# Designing a nanobody against MOCS2A

The target is MOCS2A from Caerostris.

Target sequence: MQDDKVCVKLLFFAKARELMEKHEMETLFPPGPYNLRSLLLQIFKVCENLQPIAENIILAINEDYIDKMKKIILKDGDEIAVIPPLSGG

Starting nanobody, numbered sequentially along the chain: QVQLAETGGGLVQPGGARTLSCAASESISRFIILGWYRQAPGKPRELVAEILGGGEIDYGDSLKGRFTISRDNAANTVNLQMNNLAPEDTALYYCNAIRFPSGEEVDYWGQGTQVTVSS

Folding the sequences together gives this model.
């Protein structure tokens, strides 16, 4: 069943923006529930160009960082930031 | 085609320690999830430990503290240090890695390495 998806905005920073060749992207995701593991998998399903930095990706929803303990239900308009680690530059 | 090869299994005395190693045919930095699972005969495969993108680590229930997963990017291996082993840890231990090479999730599994803890 795919008719209960929500529209989210993916935001790409630094190396992630370079790899995706765009700053942002709107896409449809199932609303969840997610944990860090399942959200990472969902993002890489639509963003395969991120694979070179897969080891180092950090996620935030609406400017709130996601760790392994967080449980997530996505809503229309949620912004998911895809953040590679600090590069110093 | 990614290949995963486990080493380090064998017979261990109760209370003993062992390190398992998983070598990958491609750079491990390209995988979103790297992990170890185990399966005892007649039981479902269960998570031992995994490393998520960004560095977060999950352990299977009651294994944290005894088992430690780490990655070694220089050796291109994912390692599992197991301490204070008991007969209930006897199982076939599998390396697992996940990525999306063509927009579809692909789960890679090794052939497994047997760890047997004598009683």
């Amino acid at each position: 069943m795919q008719d209960d998806k929500v529209c989210v905005k993916l935001l790409f920073f630094a190396k992630a923006r370079e790899l995706m060749e765009k700053h942002e992207m709107e896409t449809l995701f199932p609303p969840g529930p997610y944990n860090l593991r399942s959200l990472l998998l969902q993002i890489f399903k639509v963003c395969e160009n991120l694979q070179p930095i897969a080891e180092n990706i950090i996620l935030a929803i609406n400017e709130d960082y996601i760790d392994k303990m967080k449980k997530i239900i996505l809503k229309d308009g949620d912004e998911i930031a895809v953040i590679p680690p600090l590069s110093g530059g | 085609q990614v290949q995963l090869a486990e080493t380090g299994g064998g017979l261990v005395q109760p209370g003993g320690a062992r390190t398992l190693s998983c070598a990958a045919s491609e750079s491990i930095s390209r995988f979103i999830i790297l992990g170890w699972y185990r399966q005892a005969p007649g039981k479902p495969r269960e998570l031992v430990a995994e490393i998520l993108g960004g560095g977060e680590i999950d352990y299977g229930d009651s294994l944290k503290g005894r088992f430690t997963i780490s990655r070694d990017n220089a050796a291109n291996t994912v390692n599992l240090q197991m301490n204070n082993l008991a007969p209930e840890d006897t199982a076939l231990y599998y390396c697992n890695a996940i990525r999306f090479p063509s927009g579809e999730e692909v789960d890679y599994w090794g052939q497994g390495t047997q760890v047997t803890v004598s009683s």

All structures here, and all gains, losses and ties in binding, are computed rather than measured.

## Loop contacts around the target's Gln51 and Phe44

Q: The binder's Arg30 (CDR1) and Arg99 (CDR3) both graze the target's Gln51, and Arg30 also brushes Pro52 and Ala54. What do R30S and R99H do together?

A: Predicted binding is stronger, and both substitutions are kept. Ser30 and His99 each settle against the target's Gln51. Shorter side chains may fit this spot more easily, though neither substitution can be credited alone.

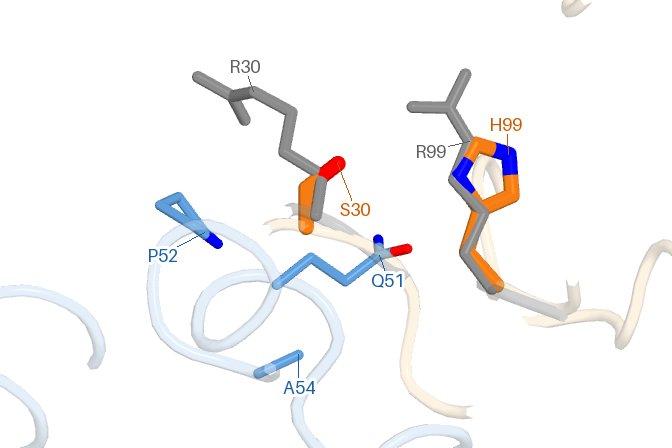
R30S and R99H beside the target's Gln51, Pro52 and Ala54, with old side chains gray, new ones orange and target residues blue. In every panel, a dashed line is a polar contact in that particular model; the text counts only contacts that most of the models share.

Q: The binder's Gly53, in CDR2, only skims the target's Leu40, Ala54, Glu55 and Ile57. How does G53A fare?

A: It is predicted to boost binding greatly and is carried forward. Ala53 nestles against the target's Leu40, Phe44 and Ala54, its methyl group probably filling a hydrophobic gap. The binder's Ile32 and Leu52 gain nonpolar contacts and its Gly54 forms a backbone hydrogen bond with the target's Ala54, although His99 loses its contact with Gln51.

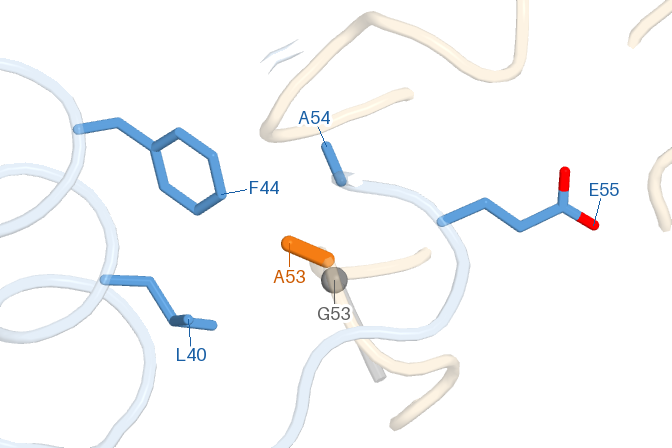
G53A with the target's Leu40, Phe44, Ala54 and Glu55.

Q: The binder's Pro101, in CDR3, makes faint contact with the target's Glu48. What follows from P101R?

A: The substitution is predicted to be advantageous and joins the best design so far. Arg101 itself still only grazes Glu48, but the binder's Phe100 now rests against that residue, Ser102 makes a backbone hydrogen bond to it, and Ile32 reaches the target's Gln51. Removing the rigid proline may let the loop settle, and a positive charge near the glutamate may help.

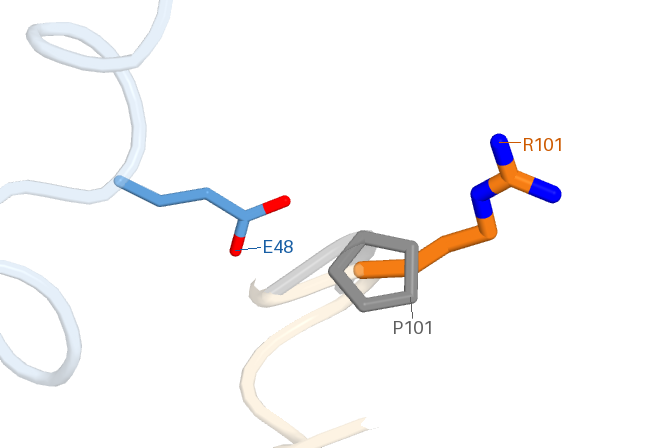
P101R beside the target's Glu48.

## The nonpolar face of CDR1

Q: The binder's Ile32 lies against the target's Leu40, Leu41, Phe44 and Gln51, and its Ile33 against Arg37 and Leu41. What about I32M with I33Q?

A: The pair is predicted to be severely damaging and is dropped. The binder can no longer be placed reliably on the target. A flexible methionine and a polar glutamine may suit this oily surface poorly, but their effects cannot be separated.

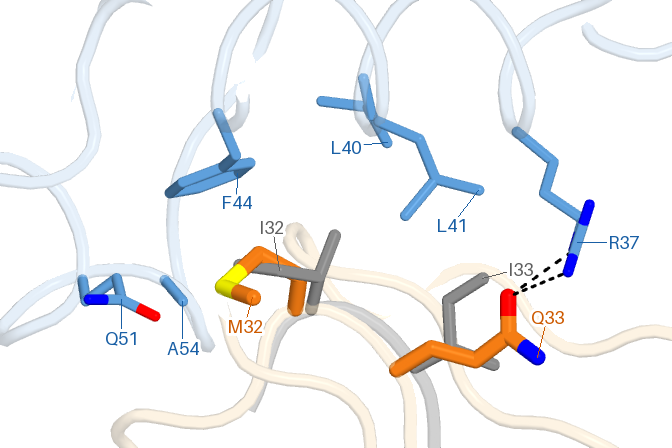
I32M and I33Q with the target's Arg37, Leu40, Leu41 and Phe44.

Q: What if I32F puts an aromatic ring where the binder's Ile32 meets the target's Leu40, Leu41, Phe44 and Gln51?

A: Predicted binding is much weaker, so isoleucine stays. Phe32 keeps the hydrophobic partners but loses the target's Gln51, while the binder's Ile33 parts from Leu41 and its Phe100 from Glu48. The ring is probably too bulky and displaces its neighbors.

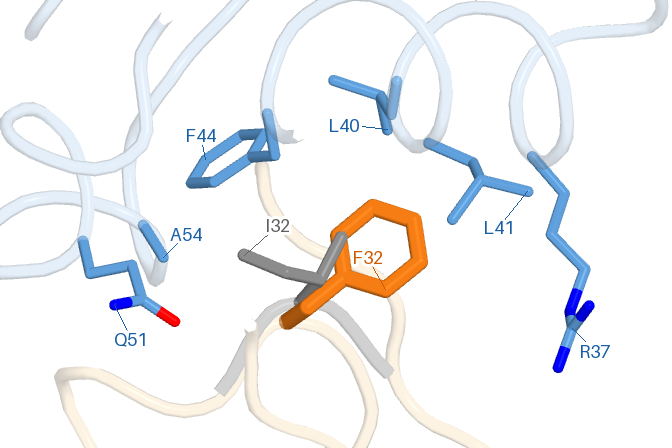
I32F with the target's Leu40, Leu41, Phe44 and Gln51.

## Polar contacts at the target's Glu48 and Lys68

Q: The binder's Ser102, in CDR3, hydrogen bonds to the target's Glu48 through its backbone. What does S102Y do?

A: It is predicted to be tolerated, without gain, and is not adopted. Tyr102 makes the same bond, which needs no particular side chain.

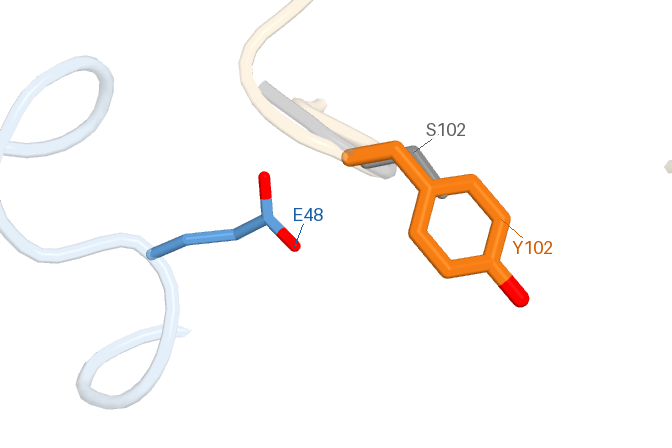
S102Y beside the target's Glu48.

Q: And S102T, which places a branched side chain on that same backbone link to the target's Glu48?

A: Predicted binding is essentially unchanged, and serine remains. Thr102 also preserves the bond, again suggesting that the main chain does the work here.

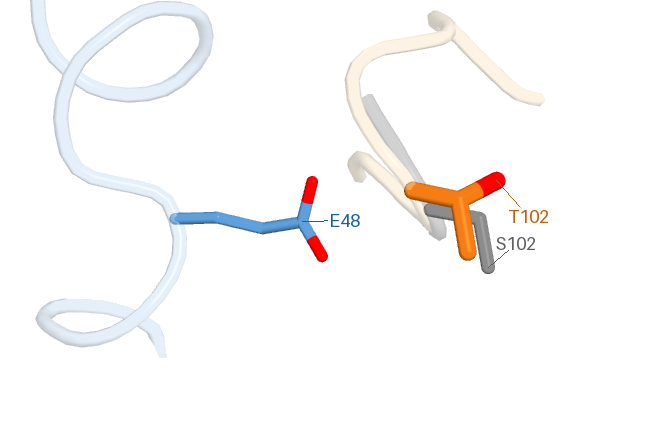
S102T beside the target's Glu48.

Q: The binder's Glu56, in CDR2, touches the target's Leu36 and forms a salt bridge with Lys68. What comes of E56Q?

A: The substitution is predicted to be neutral and is not kept. Gln56 retains Leu36, adds the target's Asp67, and hydrogen bonds to the backbone of Ile66 and Lys68. These gains may offset the loss of the salt bridge and of the bond from the binder's Ile57 to Lys68.

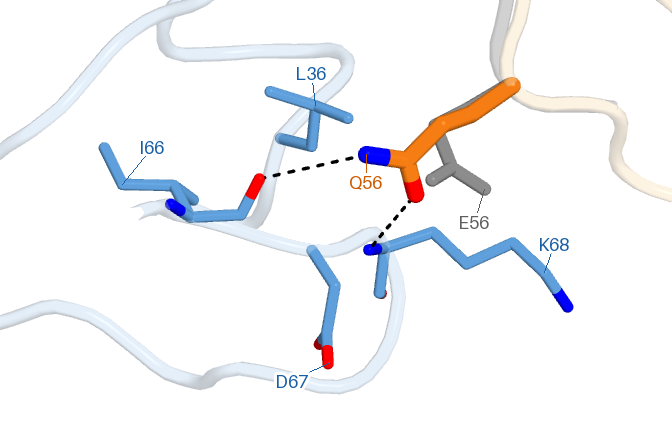
E56Q with the target's Leu36, Ile66, Asp67 and Lys68.

## Side chains along CDR1

Q: The binder's Phe31 does no more than brush the target's Ala54. What is the effect of F31G?

A: It is predicted to diminish binding, so phenylalanine stays. Gly31 still brushes Ala54, and the binder's Ser30 regains contact with the target's Gln51, but its Ser29 loses packing against Glu55 and its Ile32 loses Leu40 and Leu41. Phe31 probably braces the loop so that its neighbors meet the target.

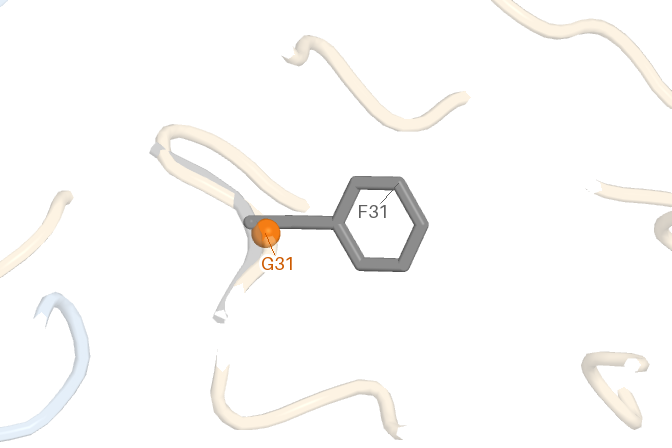
F31G, with no target residue close enough to be drawn.

Q: The binder's Ile33 leans on the target's Arg37 and Leu41. How does I33T compare?

A: Predicted binding holds about level, and the best design so far stands. Thr33 keeps Arg37 but gives up Leu41, while the binder's Ser30 picks up the target's Gln51. The contact with Leu41 appears dispensable at this position.

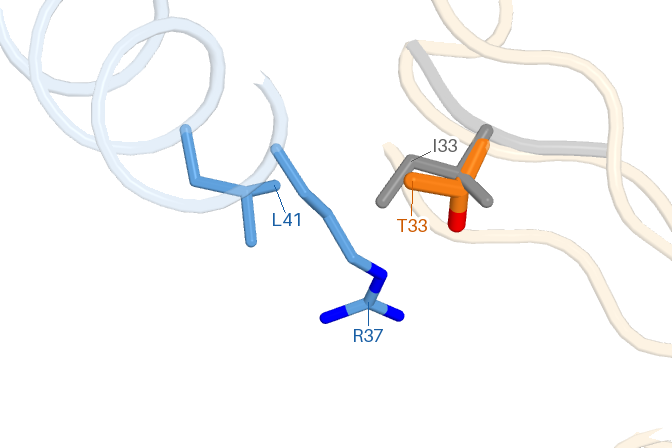
I33T with the target's Arg37 and Leu41.

Q: What happens when I32N puts an amide where the binder's Ile32 touches the target's Leu40, Leu41, Phe44 and Gln51?

A: It is predicted to destabilize the complex greatly and is discarded. No dependable binding arrangement emerges. Burying a polar amide among leucines and a phenylalanine would probably cost it its hydrogen bonds to water, with little in return.

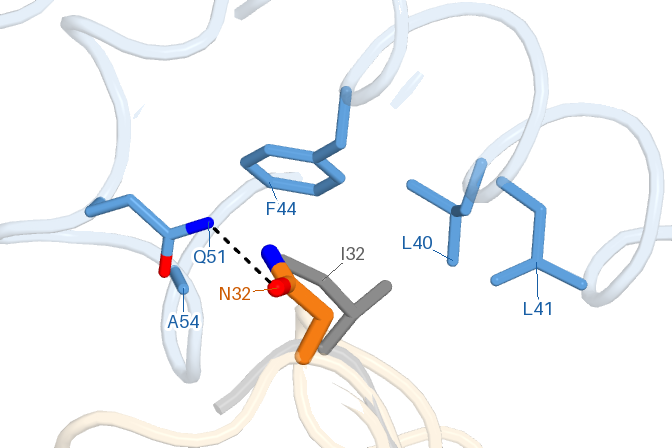
I32N with the target's Leu40, Leu41, Phe44 and Gln51.

Q: How does I32Y fare in place of that isoleucine, against the same largely hydrophobic patch of the target?

A: Predicted binding is far weaker, and Ile32 is retained. The binder's position on the target becomes uncertain. Tyrosine likely repeats the crowding inferred for phenylalanine and adds a hydroxyl that is hard to bury.

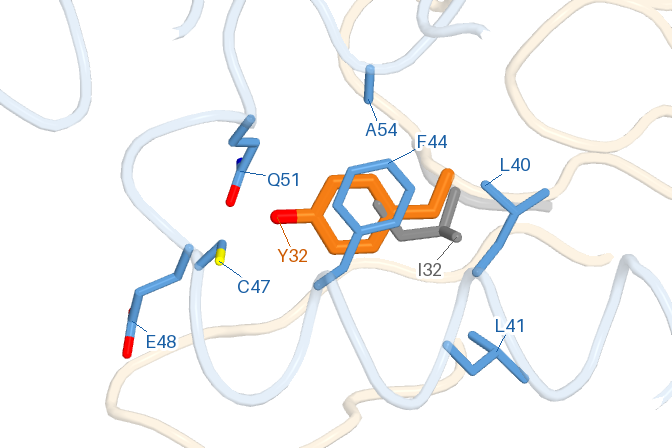
I32Y with the target's Leu40, Leu41, Phe44 and Gln51.

## The CDR loops along the target's helices and Lys68

Q: In the binder's CDR3, Arg101 grazes the target's Glu48 and Gly103 bonds to it through the backbone. What do R101P and G103K do together?

A: They are predicted to diminish binding sharply, and neither is kept. Lys103 preserves the backbone bond and Pro101 still grazes Glu48, but the binder's Phe100 and Ser102 lose that residue, and its Ile32 loses the target's Leu40. Restoring proline seems to undo the earlier gain. Lysine may add strain, but it is not tested alone.

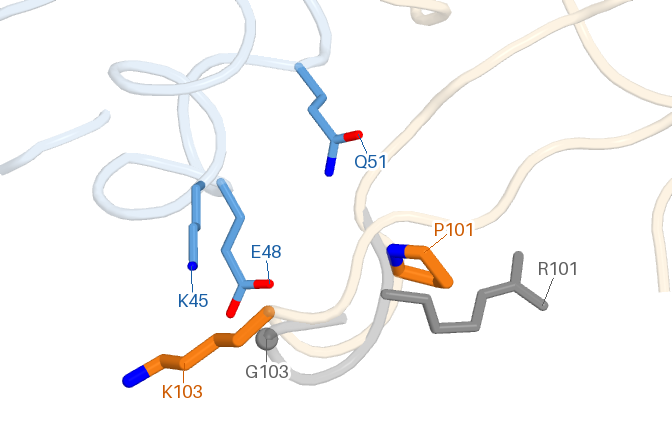
R101P and G103K with the target's Lys45, Glu48 and Gln51.

Q: The binder's Phe31 skims the target's Ala54, while its Phe100 covers Leu41, Phe44, Lys45 and Glu48 and makes a backbone hydrogen bond to Gln51. What about F31L with F100L?

A: Predicted binding is weaker, so both phenylalanines remain. Leu31 still skims Ala54, but Leu100 loses Leu41 and Glu48, and the binder's Ile32 loses Leu40. New contacts from the binder's His99 to Gln51 and Glu105 to Leu41 apparently fail to compensate. Reduced coverage, a looser CDR1, or both could be responsible.

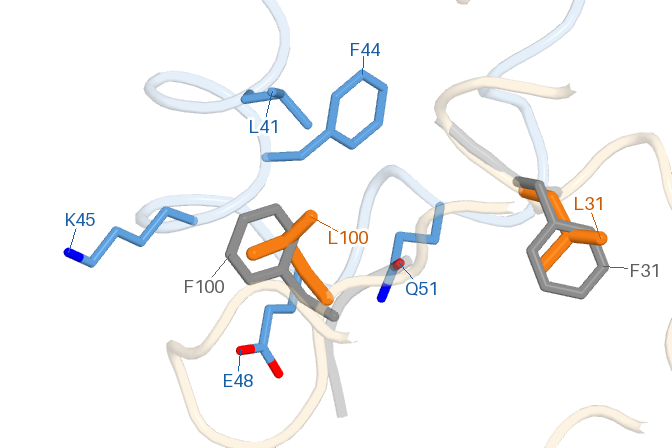
F31L and F100L with the target's Leu41, Phe44, Lys45 and Glu48.

Q: The backbone of the binder's Ile57, in CDR2, hydrogen bonds to the target's Lys68. What does I57L do?

A: It is predicted to be tolerated, with no benefit, and is left out. Leu57 keeps the bond, and neither side chain appears to engage the target.

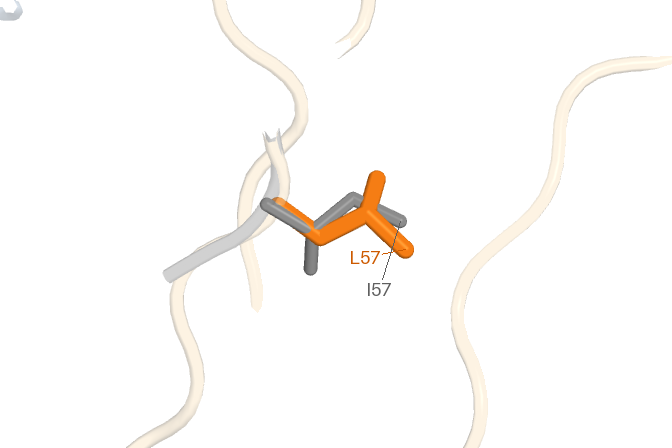
I57L, with no target residue near enough to be drawn.

Q: The binder's Glu50, in CDR2, forms a salt bridge with the target's Arg37, and its Phe100 spans Leu41, Phe44, Lys45 and Glu48. What follows from E50D with F100R?

A: The combination is predicted to be highly damaging and is set aside. It yields no trustworthy model of the complex. The shorter aspartate may fall short of Arg37, and arginine brings charge to a nonpolar patch beside the target's Lys45. Either could explain the result.

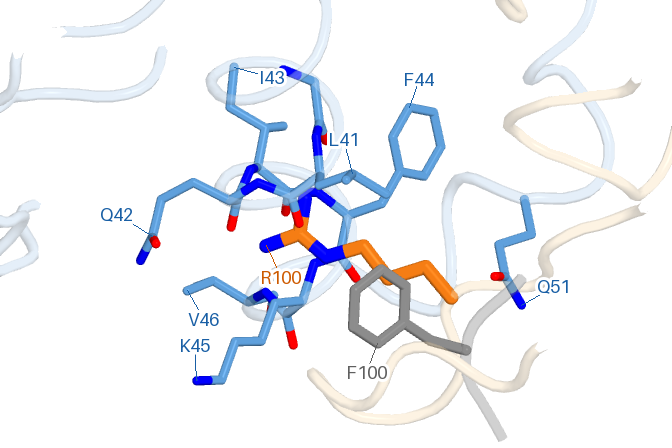
F100R laid onto the earlier design's pose, with the target's Leu41, Phe44, Lys45 and Gln51.

Q: What about F31R with E50T, replacing the binder's ring near the target's Ala54 and its salt bridge to Arg37?

A: Predicted binding is much weaker, and neither substitution is adopted. How the binder would sit is unclear. Threonine cannot form the salt bridge, and arginine may not brace CDR1 as phenylalanine seems to, but the share of each is unknown.

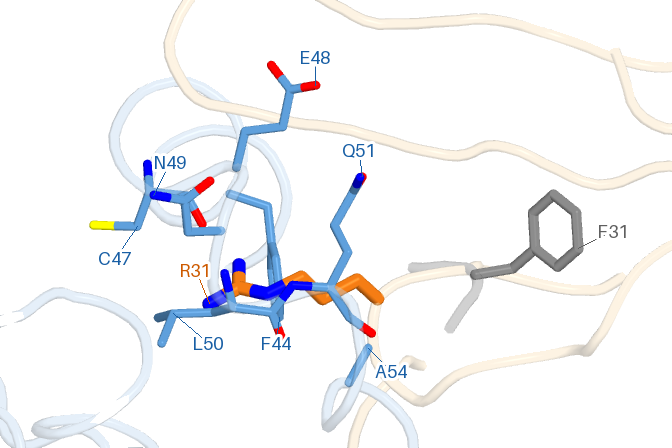
F31R laid onto the earlier design's pose, with the target's Phe44, Gln51 and Ala54.

Q: What does I32V do to the binder's Ile32 and its contacts with the target's Leu40, Leu41, Phe44 and Gln51?

A: Predicted binding is about the same, and isoleucine stays. Val32 gives up Leu41 and Gln51 but holds Leu40 and Phe44. A compact, branched, nonpolar side chain seems to be enough.

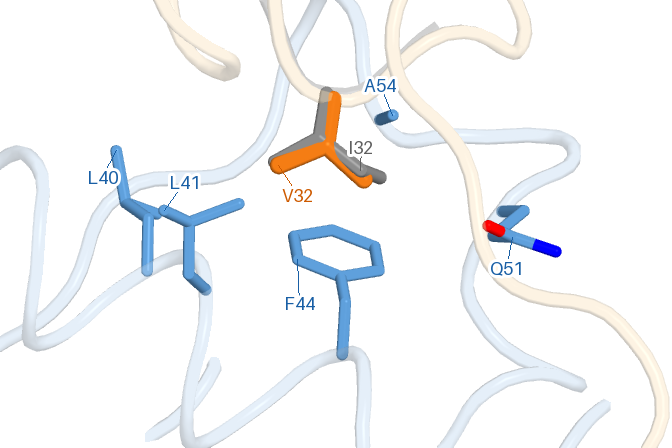
I32V with the target's Leu40, Leu41, Phe44 and Gln51.

## What MOCS2A wants from a binder

The best design overall carries R30S, R99H, G53A and P101R. Its predicted binding is far stronger than that of the starting nanobody, and its interface is modelled with confidence.

Final sequence: QVQLAETGGGLVQPGGARTLSCAASESISSFIILGWYRQAPGKPRELVAEILAGGEIDYGDSLKGRFTISRDNAANTVNLQMNNLAPEDTALYYCNAIHFRSGEEVDYWGQGTQVTVSS

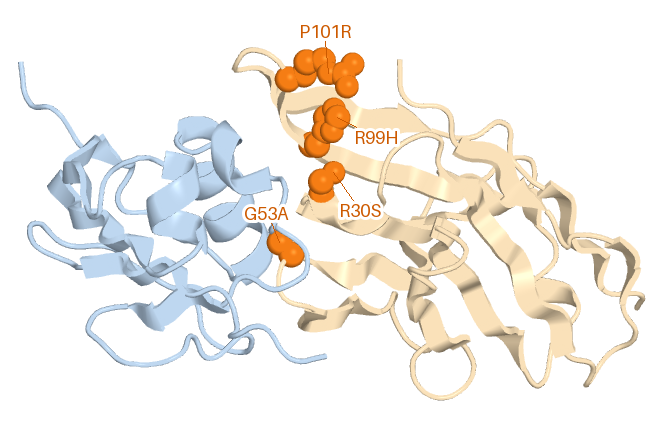
The final complex, with the target pale blue, the binder pale orange and side chains that differ from the start as orange spheres.

The predictions favor close nonpolar coverage of the target's helical Leu40, Leu41 and Phe44. On the binder, that means alanine rather than glycine at 53, isoleucine or valine at 32, and probably phenylalanine at 100. Phe31 appears to support this arrangement indirectly, and arginine is preferred over proline at 101. Ser30 and His99 are favored as a pair.

Around this patch, the modelled binder pairs Glu50 with the target's Arg37, holds the target's Glu55 through Ser29, Gly54, Arg71 and Asn73, and offers CDR3 backbone to Glu48 and Gln51. Binder positions 33, 56, 57 and 102 accept the single substitutions tried, without predicted gain.

The predictions argue against aromatic or polar side chains at binder position 32 and glycine at 31. Replacing Glu50, Phe100 or Gly103 also looks risky, though each is changed only alongside another substitution.